# Refining a nanobody against PqqD

The starting design is a nanobody whose three binding loops (CDRs) straddle helices and a strand edge of *Kytococcus* coenzyme PQQ synthesis protein D (PqqD).

Target: MPTIARAENVAYVDREDEVVVALLPSGPLRILQGPAVVVWDLVGEGALERDELIAQVLASYGEYPPEAPAQLSEAIDLLLAEGFLTA

Starting binder: QVQLVESGGGMVQPGGSLRLSCAASGFISFFYPSSWVRRAPGKGPEWVSYISFRRGNTDYADSVKGRFTISRDNAKNTLYLQMNSLKPEDTALYYCARPGGWISEEPEYIWGQGTQVTVSS

The two are predicted to dock like this:
Amino acid sequence: MPTIARAENVAYVDREDEVVVALLPSGPLRILQGPAVVVWDLVGEGALERDELIAQVLASYGEYPPEAPAQLSEAIDLLLAEGFLTA
Amino acid sequence: QVQLVESGGGMVQPGGSLRLSCAASGFISFFYPSSWVRRAPGKGPEWVSYISFRRGNTDYADSVKGRFTISRDNAKNTLYLQMNSLKPEDTALYYCARPGGWISEEPEYIWGQGTQVTVSS
């Protein structure tokens, strides 16, 4: 199963609850918020398979609504589609 | 459908307490920072309080520090504002707000309808 990592061609700036990212050399700025930030943070510690990434995020929160795994999966898909993550 | 619904407002005497709630539906609110903002009669919006989701830090406007406490209940998808030692100047319509998007060129925010707090004798 493929591991998910931050793309190498991304510049970023951390803020308290958001991350400003851009694809190098000429991509536009984007602001990551919500589940996208959570995913970005965790993959920055090392590449992970999708299911393991989701499991690790959820383990840090204890209780969570049943929608949480699907929303994290959607955030991963969005970041992959935008080119900020690679698999 | 994404919604924020504030409740818990009412009329209270000076020195009293109220707890406001902001119920979230259609999304997972603990993946987002959240804020309380108020609008007093004849005035523009005033930021009241903020809770970070990344580190759980809280922050408050100077006018409410020590009297108001922001918190959240992740299982209920709900944000709270505990308001103690209320003063007439706390009279306002209170709103909760959070970011509305995950990846954007500019931050988008969503707001509830507000809940009225009136502090008077």
């Amino acid at each position: 199963m493929p591991t998910i990592a931050r793309a190498e061609n991304v510049a970023y700036v951390d803020r308290e609850d958001e991350v400003v990212v851009a694809l190098l050399p000429s991509g536009p700025l984007r602001i990551l918020q919500g589940p996208a930030v959570v995913v970005w943070d965790l993959v920055g510690e090392g590449a992970l398979e999708r299911d393991e990434l989701i499991a690790q995020v959820l383990a840090s929160y204890g209780e969570y609504p049943p929608e949480a795994p699907a929303q994290l999966s959607e955030a991963i898909d969005l970041l992959l589609a935008e080119g900020f993550l690679t698999a | 459908q994404v919604q924020l619904v504030e409740s818990g407002g009412g009329m209270v005497q000076p020195g009293g307490s109220l707890r406001l709630s902001c119920a979230a539906s259609g999304f997972i609110s603990f993946f987002y920072p959240s804020s309380w903002v108020r609008r007093a009669p004849g005035k523009g919006p005033e930021w009241v309080s903020y809770i970070s989701f990344r580190r759980g830090n809280t922050d408050y406007a100077d006018s409410v520090k020590g009297r108001f406490t922001i918190s959240r209940d992740n299982a209920k998808n709900t944000l709270y504002l505990q308001m103690n030692s209320l003063k007439p100047e706390d009279t306002a319509l209170y709103y909760c707000a959070r970011p509305g998007g995950w990846i954007s060129e500019e931050p988008e925010y969503i707001w509830g309808q507000g809940t009225q707090v009136t502090v008077s004798s």

CDR1 covers a hydrophobic patch around target Tyr61, CDR2 faces acidic residues around target Asp17, and CDR3 pairs with the backbone of target Ile31 and Gln33. All structures and binding outcomes here are computed, not measured.

Numbering is sequential along each chain, not an antibody scheme. Changed residues belong to the binder and their contact partners to the target. Each step starts from the baseline, the best design so far.

## Step 1: p.Ser52Leu + p.Asn57Gln

Q: Ser52 and Asn57 hydrogen-bond to Glu16, and Ser52 also to Asp17. What happens if I introduce these changes?

A: Predicted binding stays put, as does the baseline. Those bonds vanish, but Leu52 rests against both residues, perhaps compensating.

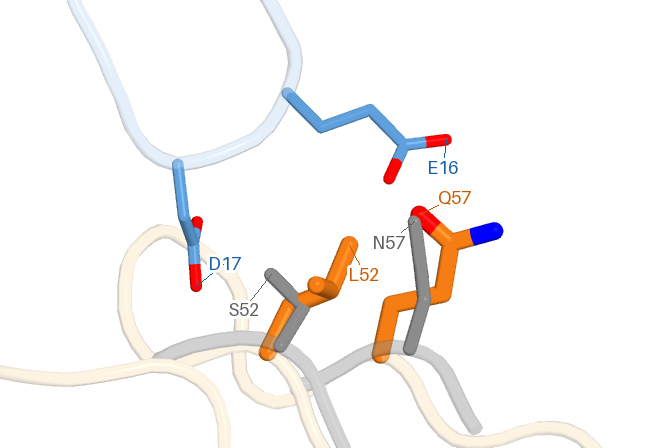
p.Ser52Leu + p.Asn57Gln beside target Glu16 and Asp17, with old side chains gray, new ones orange and target residues blue. These views use one predicted model apiece and draw its polar contacts as dashes; the text follows the consensus of the predictions, so the two can differ.

## Step 2: p.Trp102Val

Q: Trp102 touches Pro35, Gln71, Glu74, Ala75 and Leu78. Would swapping in valine be an upgrade?

A: Yes, a large predicted upgrade, and the new baseline. Valine keeps Ala75, Leu78 and the backbone bond to Gln33. A smaller side chain probably fits more comfortably against this helix.

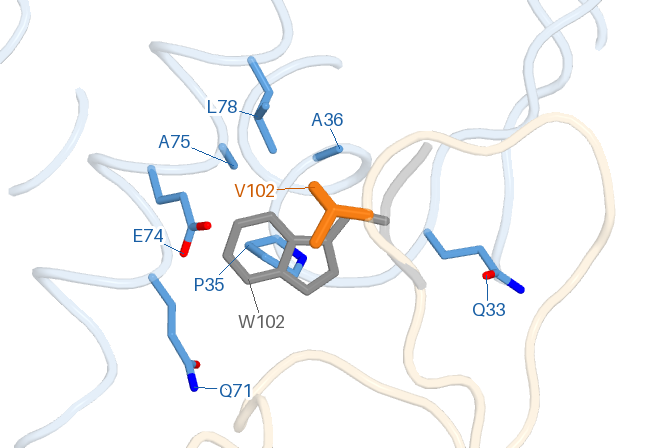
p.Trp102Val beside target Gln33, Ala75 and Leu78.

## Step 3: p.Tyr32Trp + p.Ser104Thr

Q: Tyr32 covers Gln33, Gly34 and Pro35; Ser104 pairs backbones with Ile31. Is this variant worse than the baseline?

A: No, it is predicted to be better, and both changes carry forward. Their partners are unchanged. A broader ring or threonine's preference for strands may help.

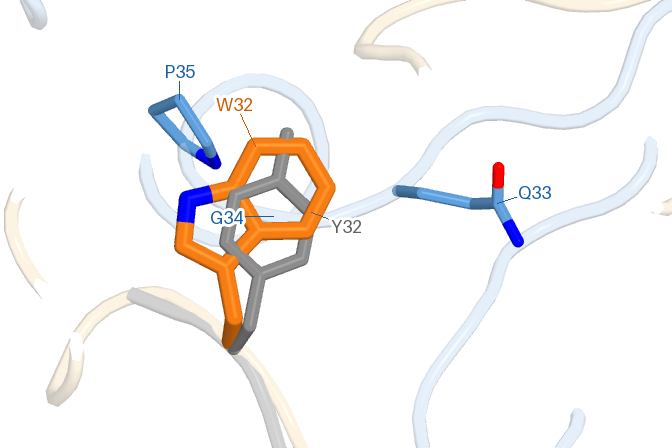
p.Tyr32Trp beside target Gln33, Gly34 and Pro35.

## Step 4: p.Phe30Thr + p.Arg54Ser

Q: Phe30 touches Tyr61, Tyr64 and Pro65; Arg54 forms salt bridges with Asp14 and Asp41. Would these changes be worth keeping?

A: No, predicted binding declines sharply. Thr30 retains only Tyr61, and Ser54 has no stable partner. Losing the charge pairing is the likely cost.

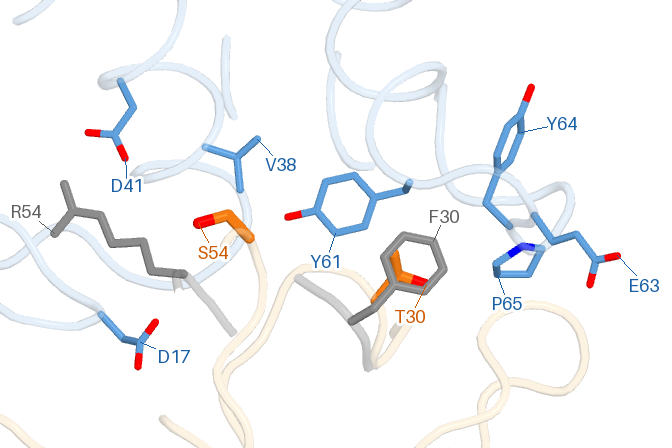
p.Phe30Thr + p.Arg54Ser beside target Asp41, Tyr61 and Tyr64.

## Step 5: p.Gly101Leu + p.Val102Gln + p.Ile103Phe + p.Glu105Trp

Q: Gly101 grazes Gln33, Val102 and Ile103 share Leu78, and Glu105 salt-bridges Arg30. What happens if I change all four?

A: Predicted binding falls steeply, so the baseline stands. The pose shifts: Phe103 takes over valine's site, while the Gln33 backbone bond and Arg30 salt bridge disappear. Added bulk probably displaces the loop.

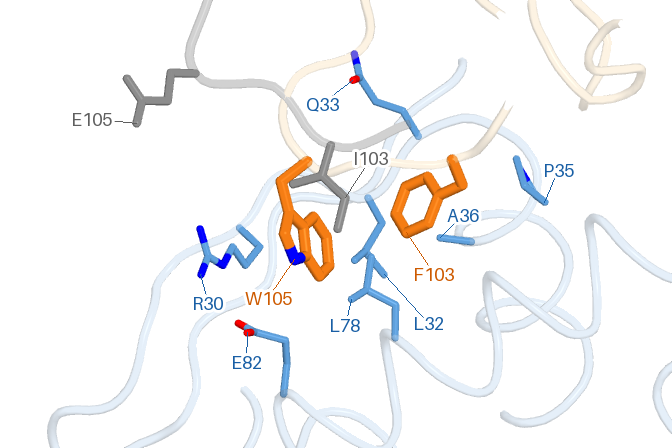
p.Ile103Phe + p.Glu105Trp near target Arg30 and Leu78, with the old binder laid onto the new pose.

## Step 6: p.Gly26Tyr

Q: Gly26's backbone hydrogen-bonds to Gln71. Suppose someone swaps in tyrosine: is that an upgrade?

A: No, a predicted downgrade, so glycine stays. Tyr26 merely brushes Glu67, and both it and binder Ile28 lose their Gln71 bonds. Glycine may permit the required loop shape.

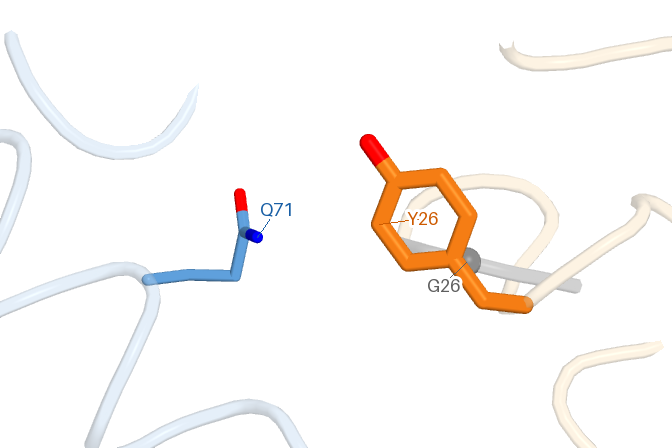
p.Gly26Tyr beside target Gln71.

## Step 7: p.Phe31Tyr + p.Arg54Glu + p.Pro99Asn + p.Pro107Glu

Q: Phe31 nestles against Val57, Tyr61 and Leu72, Arg54 pairs with aspartates, and the prolines touch Gln33 and Ile31. Is this variant worse?

A: Yes, far worse in prediction, and it is dropped. No reliable pose emerges. Charge repulsion and a buried hydroxyl are plausible causes.

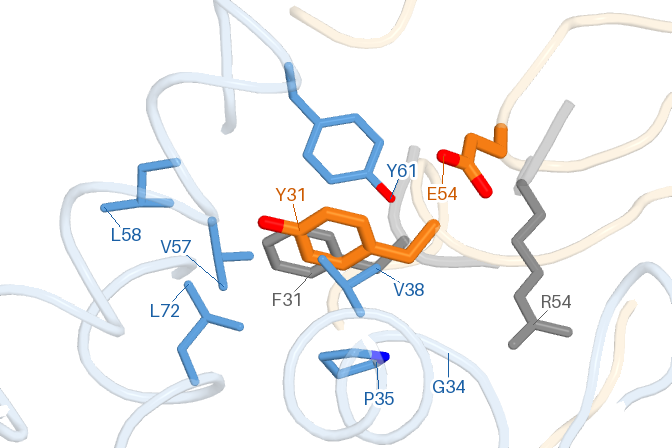
p.Phe31Tyr + p.Arg54Glu with target Val57, Tyr61 and Leu72.

## Step 8: p.Phe30Ile + p.Phe53Thr

Q: Phe30 covers the Tyr61 patch; Phe53 touches Asp17, Gly34, Val37 and Val38. Are these changes worth adopting?

A: Not especially; predicted binding barely changes, and the baseline stays. Ile30 keeps only Tyr61 and Thr53 only Asp17, suggesting neither ring is essential.

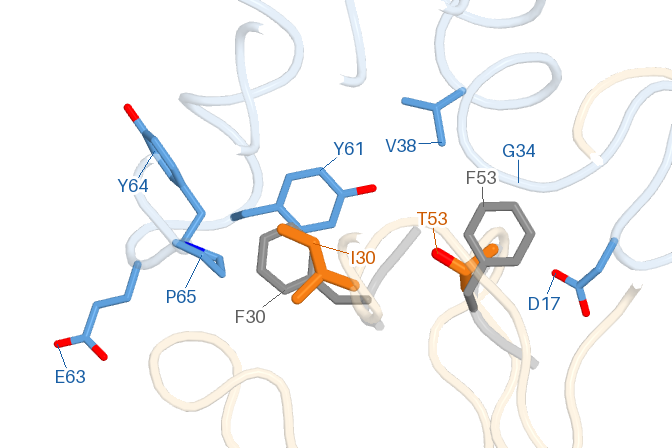
p.Phe30Ile + p.Phe53Thr beside target Asp17, Val38 and Tyr61.

## Step 9: p.Gly26Tyr + p.Arg54Tyr + p.Gly101Leu + p.Val102Ser

Q: Gly26 bonds to Gln71, Arg54 to the aspartates, and Val102 to Gln33, which Gly101 skims. What happens if I replace them?

A: Predicted binding drops heavily, and nothing is kept. Without a dependable pose, lost salt bridges and distorted loops are only possible explanations.

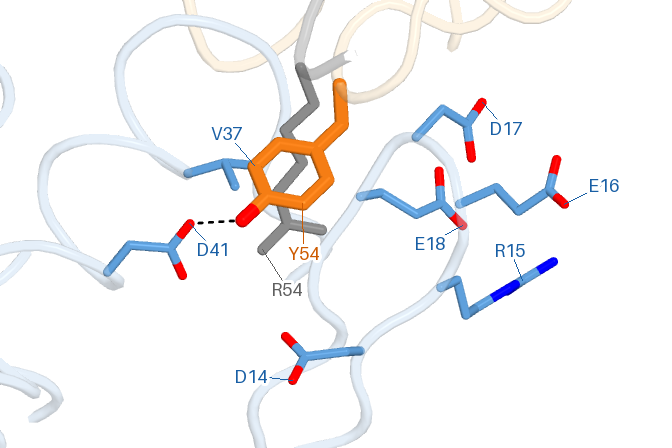
p.Arg54Tyr with target Asp14, Asp17 and Asp41.

## Step 10: p.Tyr50Phe + p.Arg54Glu + p.Gly101Ser + p.Glu105Ile

Q: Tyr50 hydrogen-bonds to Asp17, Gly101 grazes Gln33, and Arg54 and Glu105 make salt bridges. Would these swaps be an upgrade?

A: No, a large predicted downgrade, leaving the baseline intact. The hydroxyl's bond and the bridges vanish, and Glu54 sits near Asp17 and Asp41, which probably repel it.

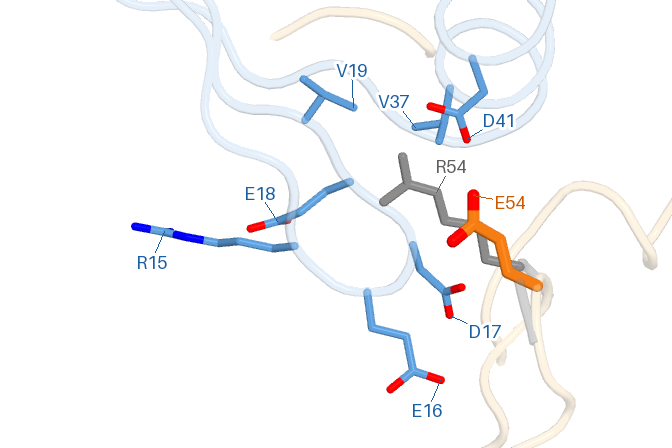
p.Arg54Glu beside target Asp17 and Asp41.

## Step 11: p.Phe30Ala

Q: Phe30 lies against Tyr61, Tyr64 and Pro65. Is the alanine variant worse?

A: No, the predictions are comparable, and the baseline holds. Ala30 reaches only Tyr61, so the ring's extra contacts apparently add little.

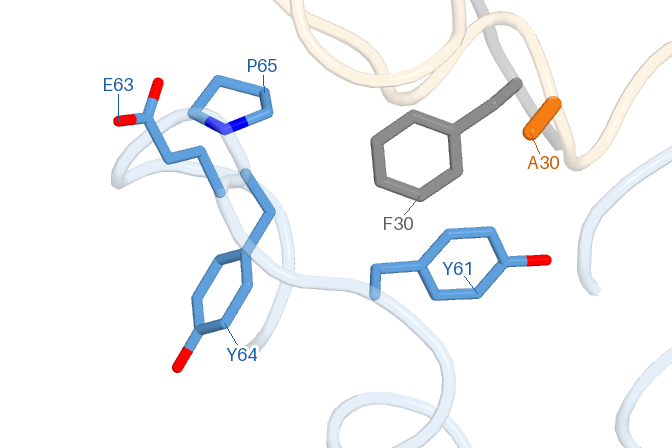
p.Phe30Ala beside target Tyr61, Tyr64 and Pro65.

## Step 12: p.Trp32Tyr + p.Pro33Gly + p.Phe53Ala + p.Val102Leu

Q: Trp32 and Val102 touch Pro35, while Pro33 and Phe53 touch Asp17. Would this set be worth keeping?

A: No, predicted binding declines. Tyr32, Gly33 and Ala53 all lose packing, and Leu102 trades Ala36 and Ala75 for Glu74. A looser overall fit may be responsible.

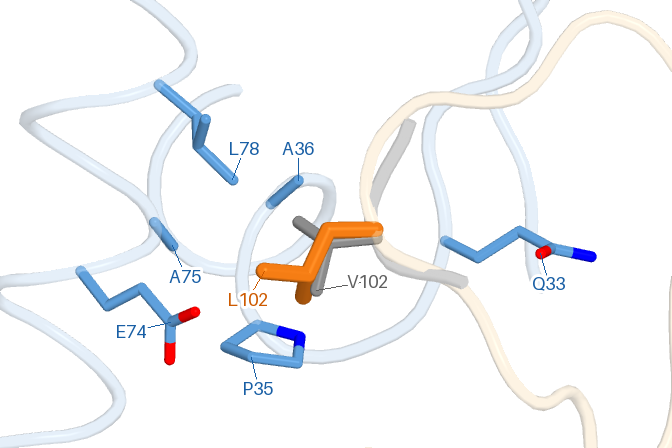
p.Val102Leu beside target Pro35, Glu74 and Leu78.

## Step 13: p.Val102Gln

Q: Val102 sits among Pro35, Ala36, Ala75 and Leu78. What happens if I introduce glutamine?

A: Predicted binding holds steady, and valine stays. Gln102 keeps most of the packing and hydrogen-bonds to Ala36's backbone, perhaps offsetting the cost of burying an amide.

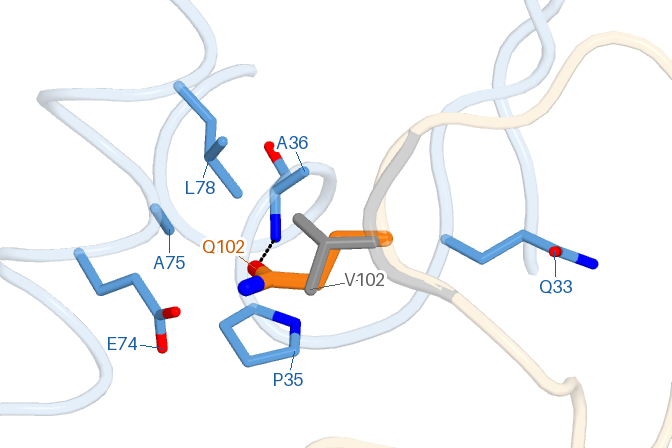
p.Val102Gln beside target Ala36, Ala75 and Leu78.

## Step 14: p.Phe53His + p.Val102Leu + p.Thr104Tyr + p.Glu105Trp

Q: Phe53 meets Val37 and Val38, Val102 meets Leu78, Thr104 pairs with Ile31, and Glu105 with Arg30. Is swapping them an upgrade?

A: No, a severe predicted downgrade, so none is kept. The CDR3 backbone bonds survive, but His53 leaves the valines and Trp105 cannot salt-bridge Arg30. Either loss could contribute.

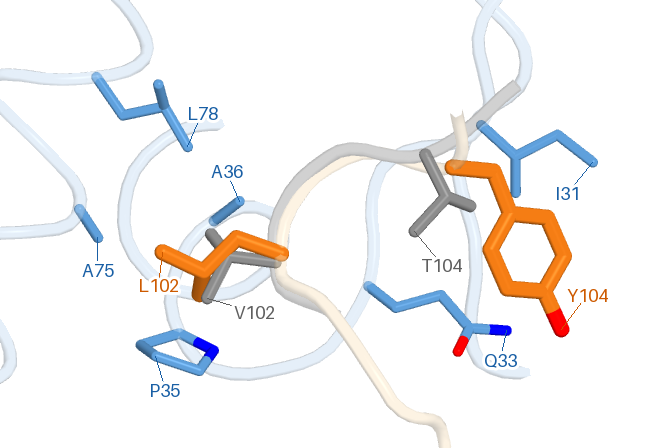
p.Val102Leu + p.Thr104Tyr beside target Ile31, Gln33 and Leu78.

## Step 15: p.Thr104Lys + p.Glu106Gln

Q: Thr104 pairs backbones with Ile31, which Glu106 only brushes. Is this variant worse?

A: Yes, it is predicted to be worse and is set aside. Both positions keep their contacts, which leaves the decline without a clear explanation.

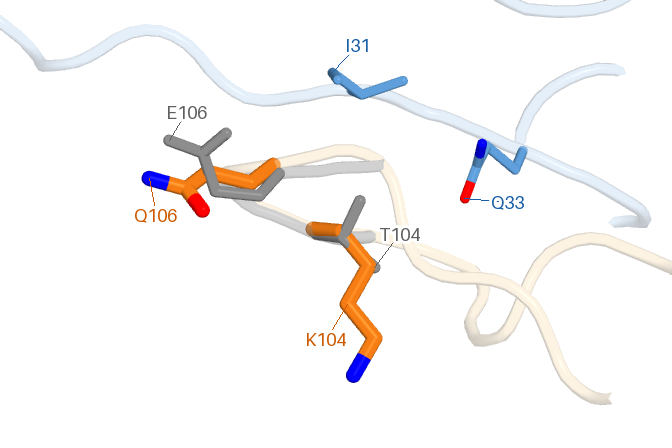
p.Thr104Lys + p.Glu106Gln beside target Ile31 and Gln33.

## Step 16: p.Ile28Ser + p.Trp32Ser + p.Pro33Tyr + p.Arg54Asn

Q: Ile28 touches Pro65, Glu67 and Ala68, Trp32 covers Pro35, and Pro33 and Arg54 meet Asp17. Are these changes worth adopting?

A: No, predicted binding declines greatly. Both serines shed packing, and Asn54 hydrogen-bonds to Asp41 without replacing the salt bridges. The losses probably add up.

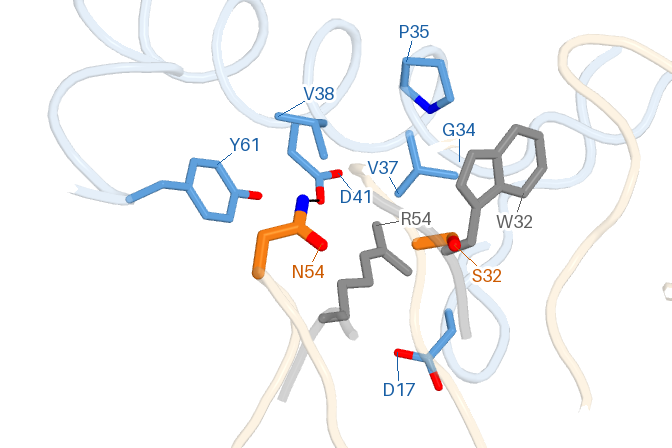
p.Trp32Ser + p.Arg54Asn beside target Gly34, Val38 and Asp41.

## Step 17: p.Phe53Leu

Q: Phe53 rests on Asp17, Gly34, Val37 and Val38. What happens if I introduce leucine?

A: Predicted binding increases, and this becomes the baseline. Leu53 has the same partners, so contacts alone do not explain the gain. Its branched shape may suit the valines better.

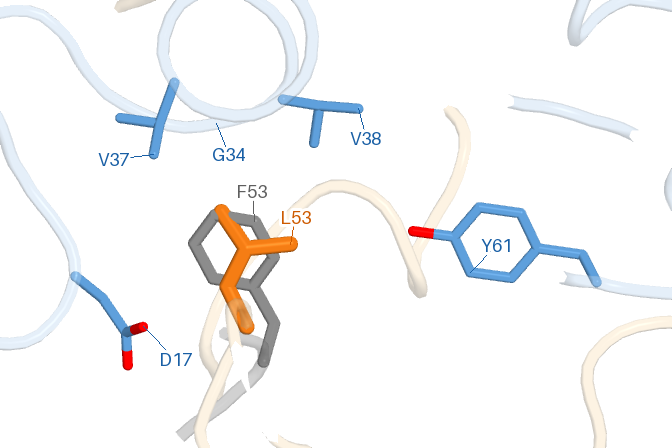
p.Phe53Leu beside target Asp17, Val37 and Val38.

## Step 18: p.Ile28Phe + p.Phe30Ala + p.Gly100Ala + p.Gly101Asp

Q: Ile28 and Phe30 share Pro65, and both glycines skim Gln33. Would these swaps be an upgrade?

A: Yes, a predicted upgrade, and all are kept. Phe28 reaches Tyr61 and Tyr64, possibly using room freed by Ala30. Ala100 and Asp101 make little or no contact, though no single change can be credited.

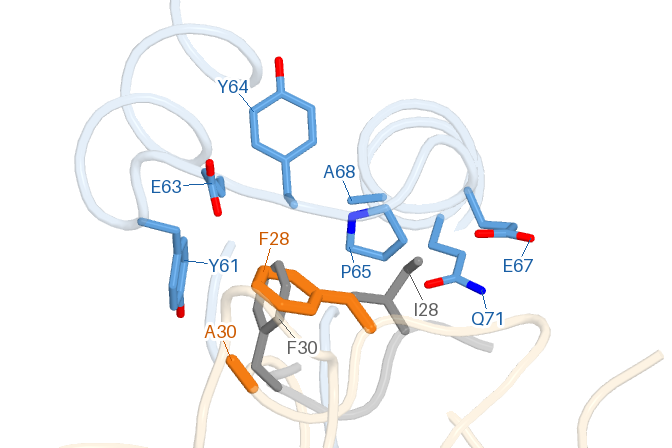
p.Ile28Phe + p.Phe30Ala beside target Tyr61, Tyr64 and Pro65.

## What this target wants

The best design, predicted to bind far better than the start, carries p.Ile28Phe + p.Phe30Ala + p.Tyr32Trp + p.Phe53Leu + p.Gly100Ala + p.Gly101Asp + p.Trp102Val + p.Ser104Thr.

Final binder: QVQLVESGGGMVQPGGSLRLSCAASGFFSAFWPSSWVRRAPGKGPEWVSYISLRRGNTDYADSVKGRFTISRDNAKNTLYLQMNSLKPEDTALYYCARPADVITEEPEYIWGQGTQVTVSS

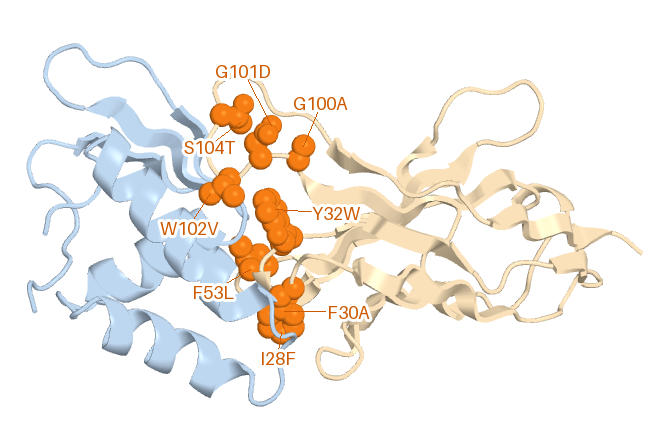
The final complex, with the target pale blue, the binder pale orange and changed side chains as orange spheres.

In CDR1, the predictions favor aromatic side chains at 28, 31 and 32 over the target's Tyr61 and Pro35 surfaces, with glycine at 26. Position 30 can be small. In CDR2, they favor leucine at 53 and arginine at 54, facing target Asp14 and Asp41. Every variant replacing Arg54 fares far worse, although each also carries other changes.

In CDR3, they favor backbone pairing through 102 and 104, with valine or glutamine at 102 and threonine at 104. The best design also keeps hydrophobic Ile103 and acidic Glu105 against target Arg30. The predictions argue against tryptophan at 102, several bulky additions to CDR3 at once, and negative charge at 54.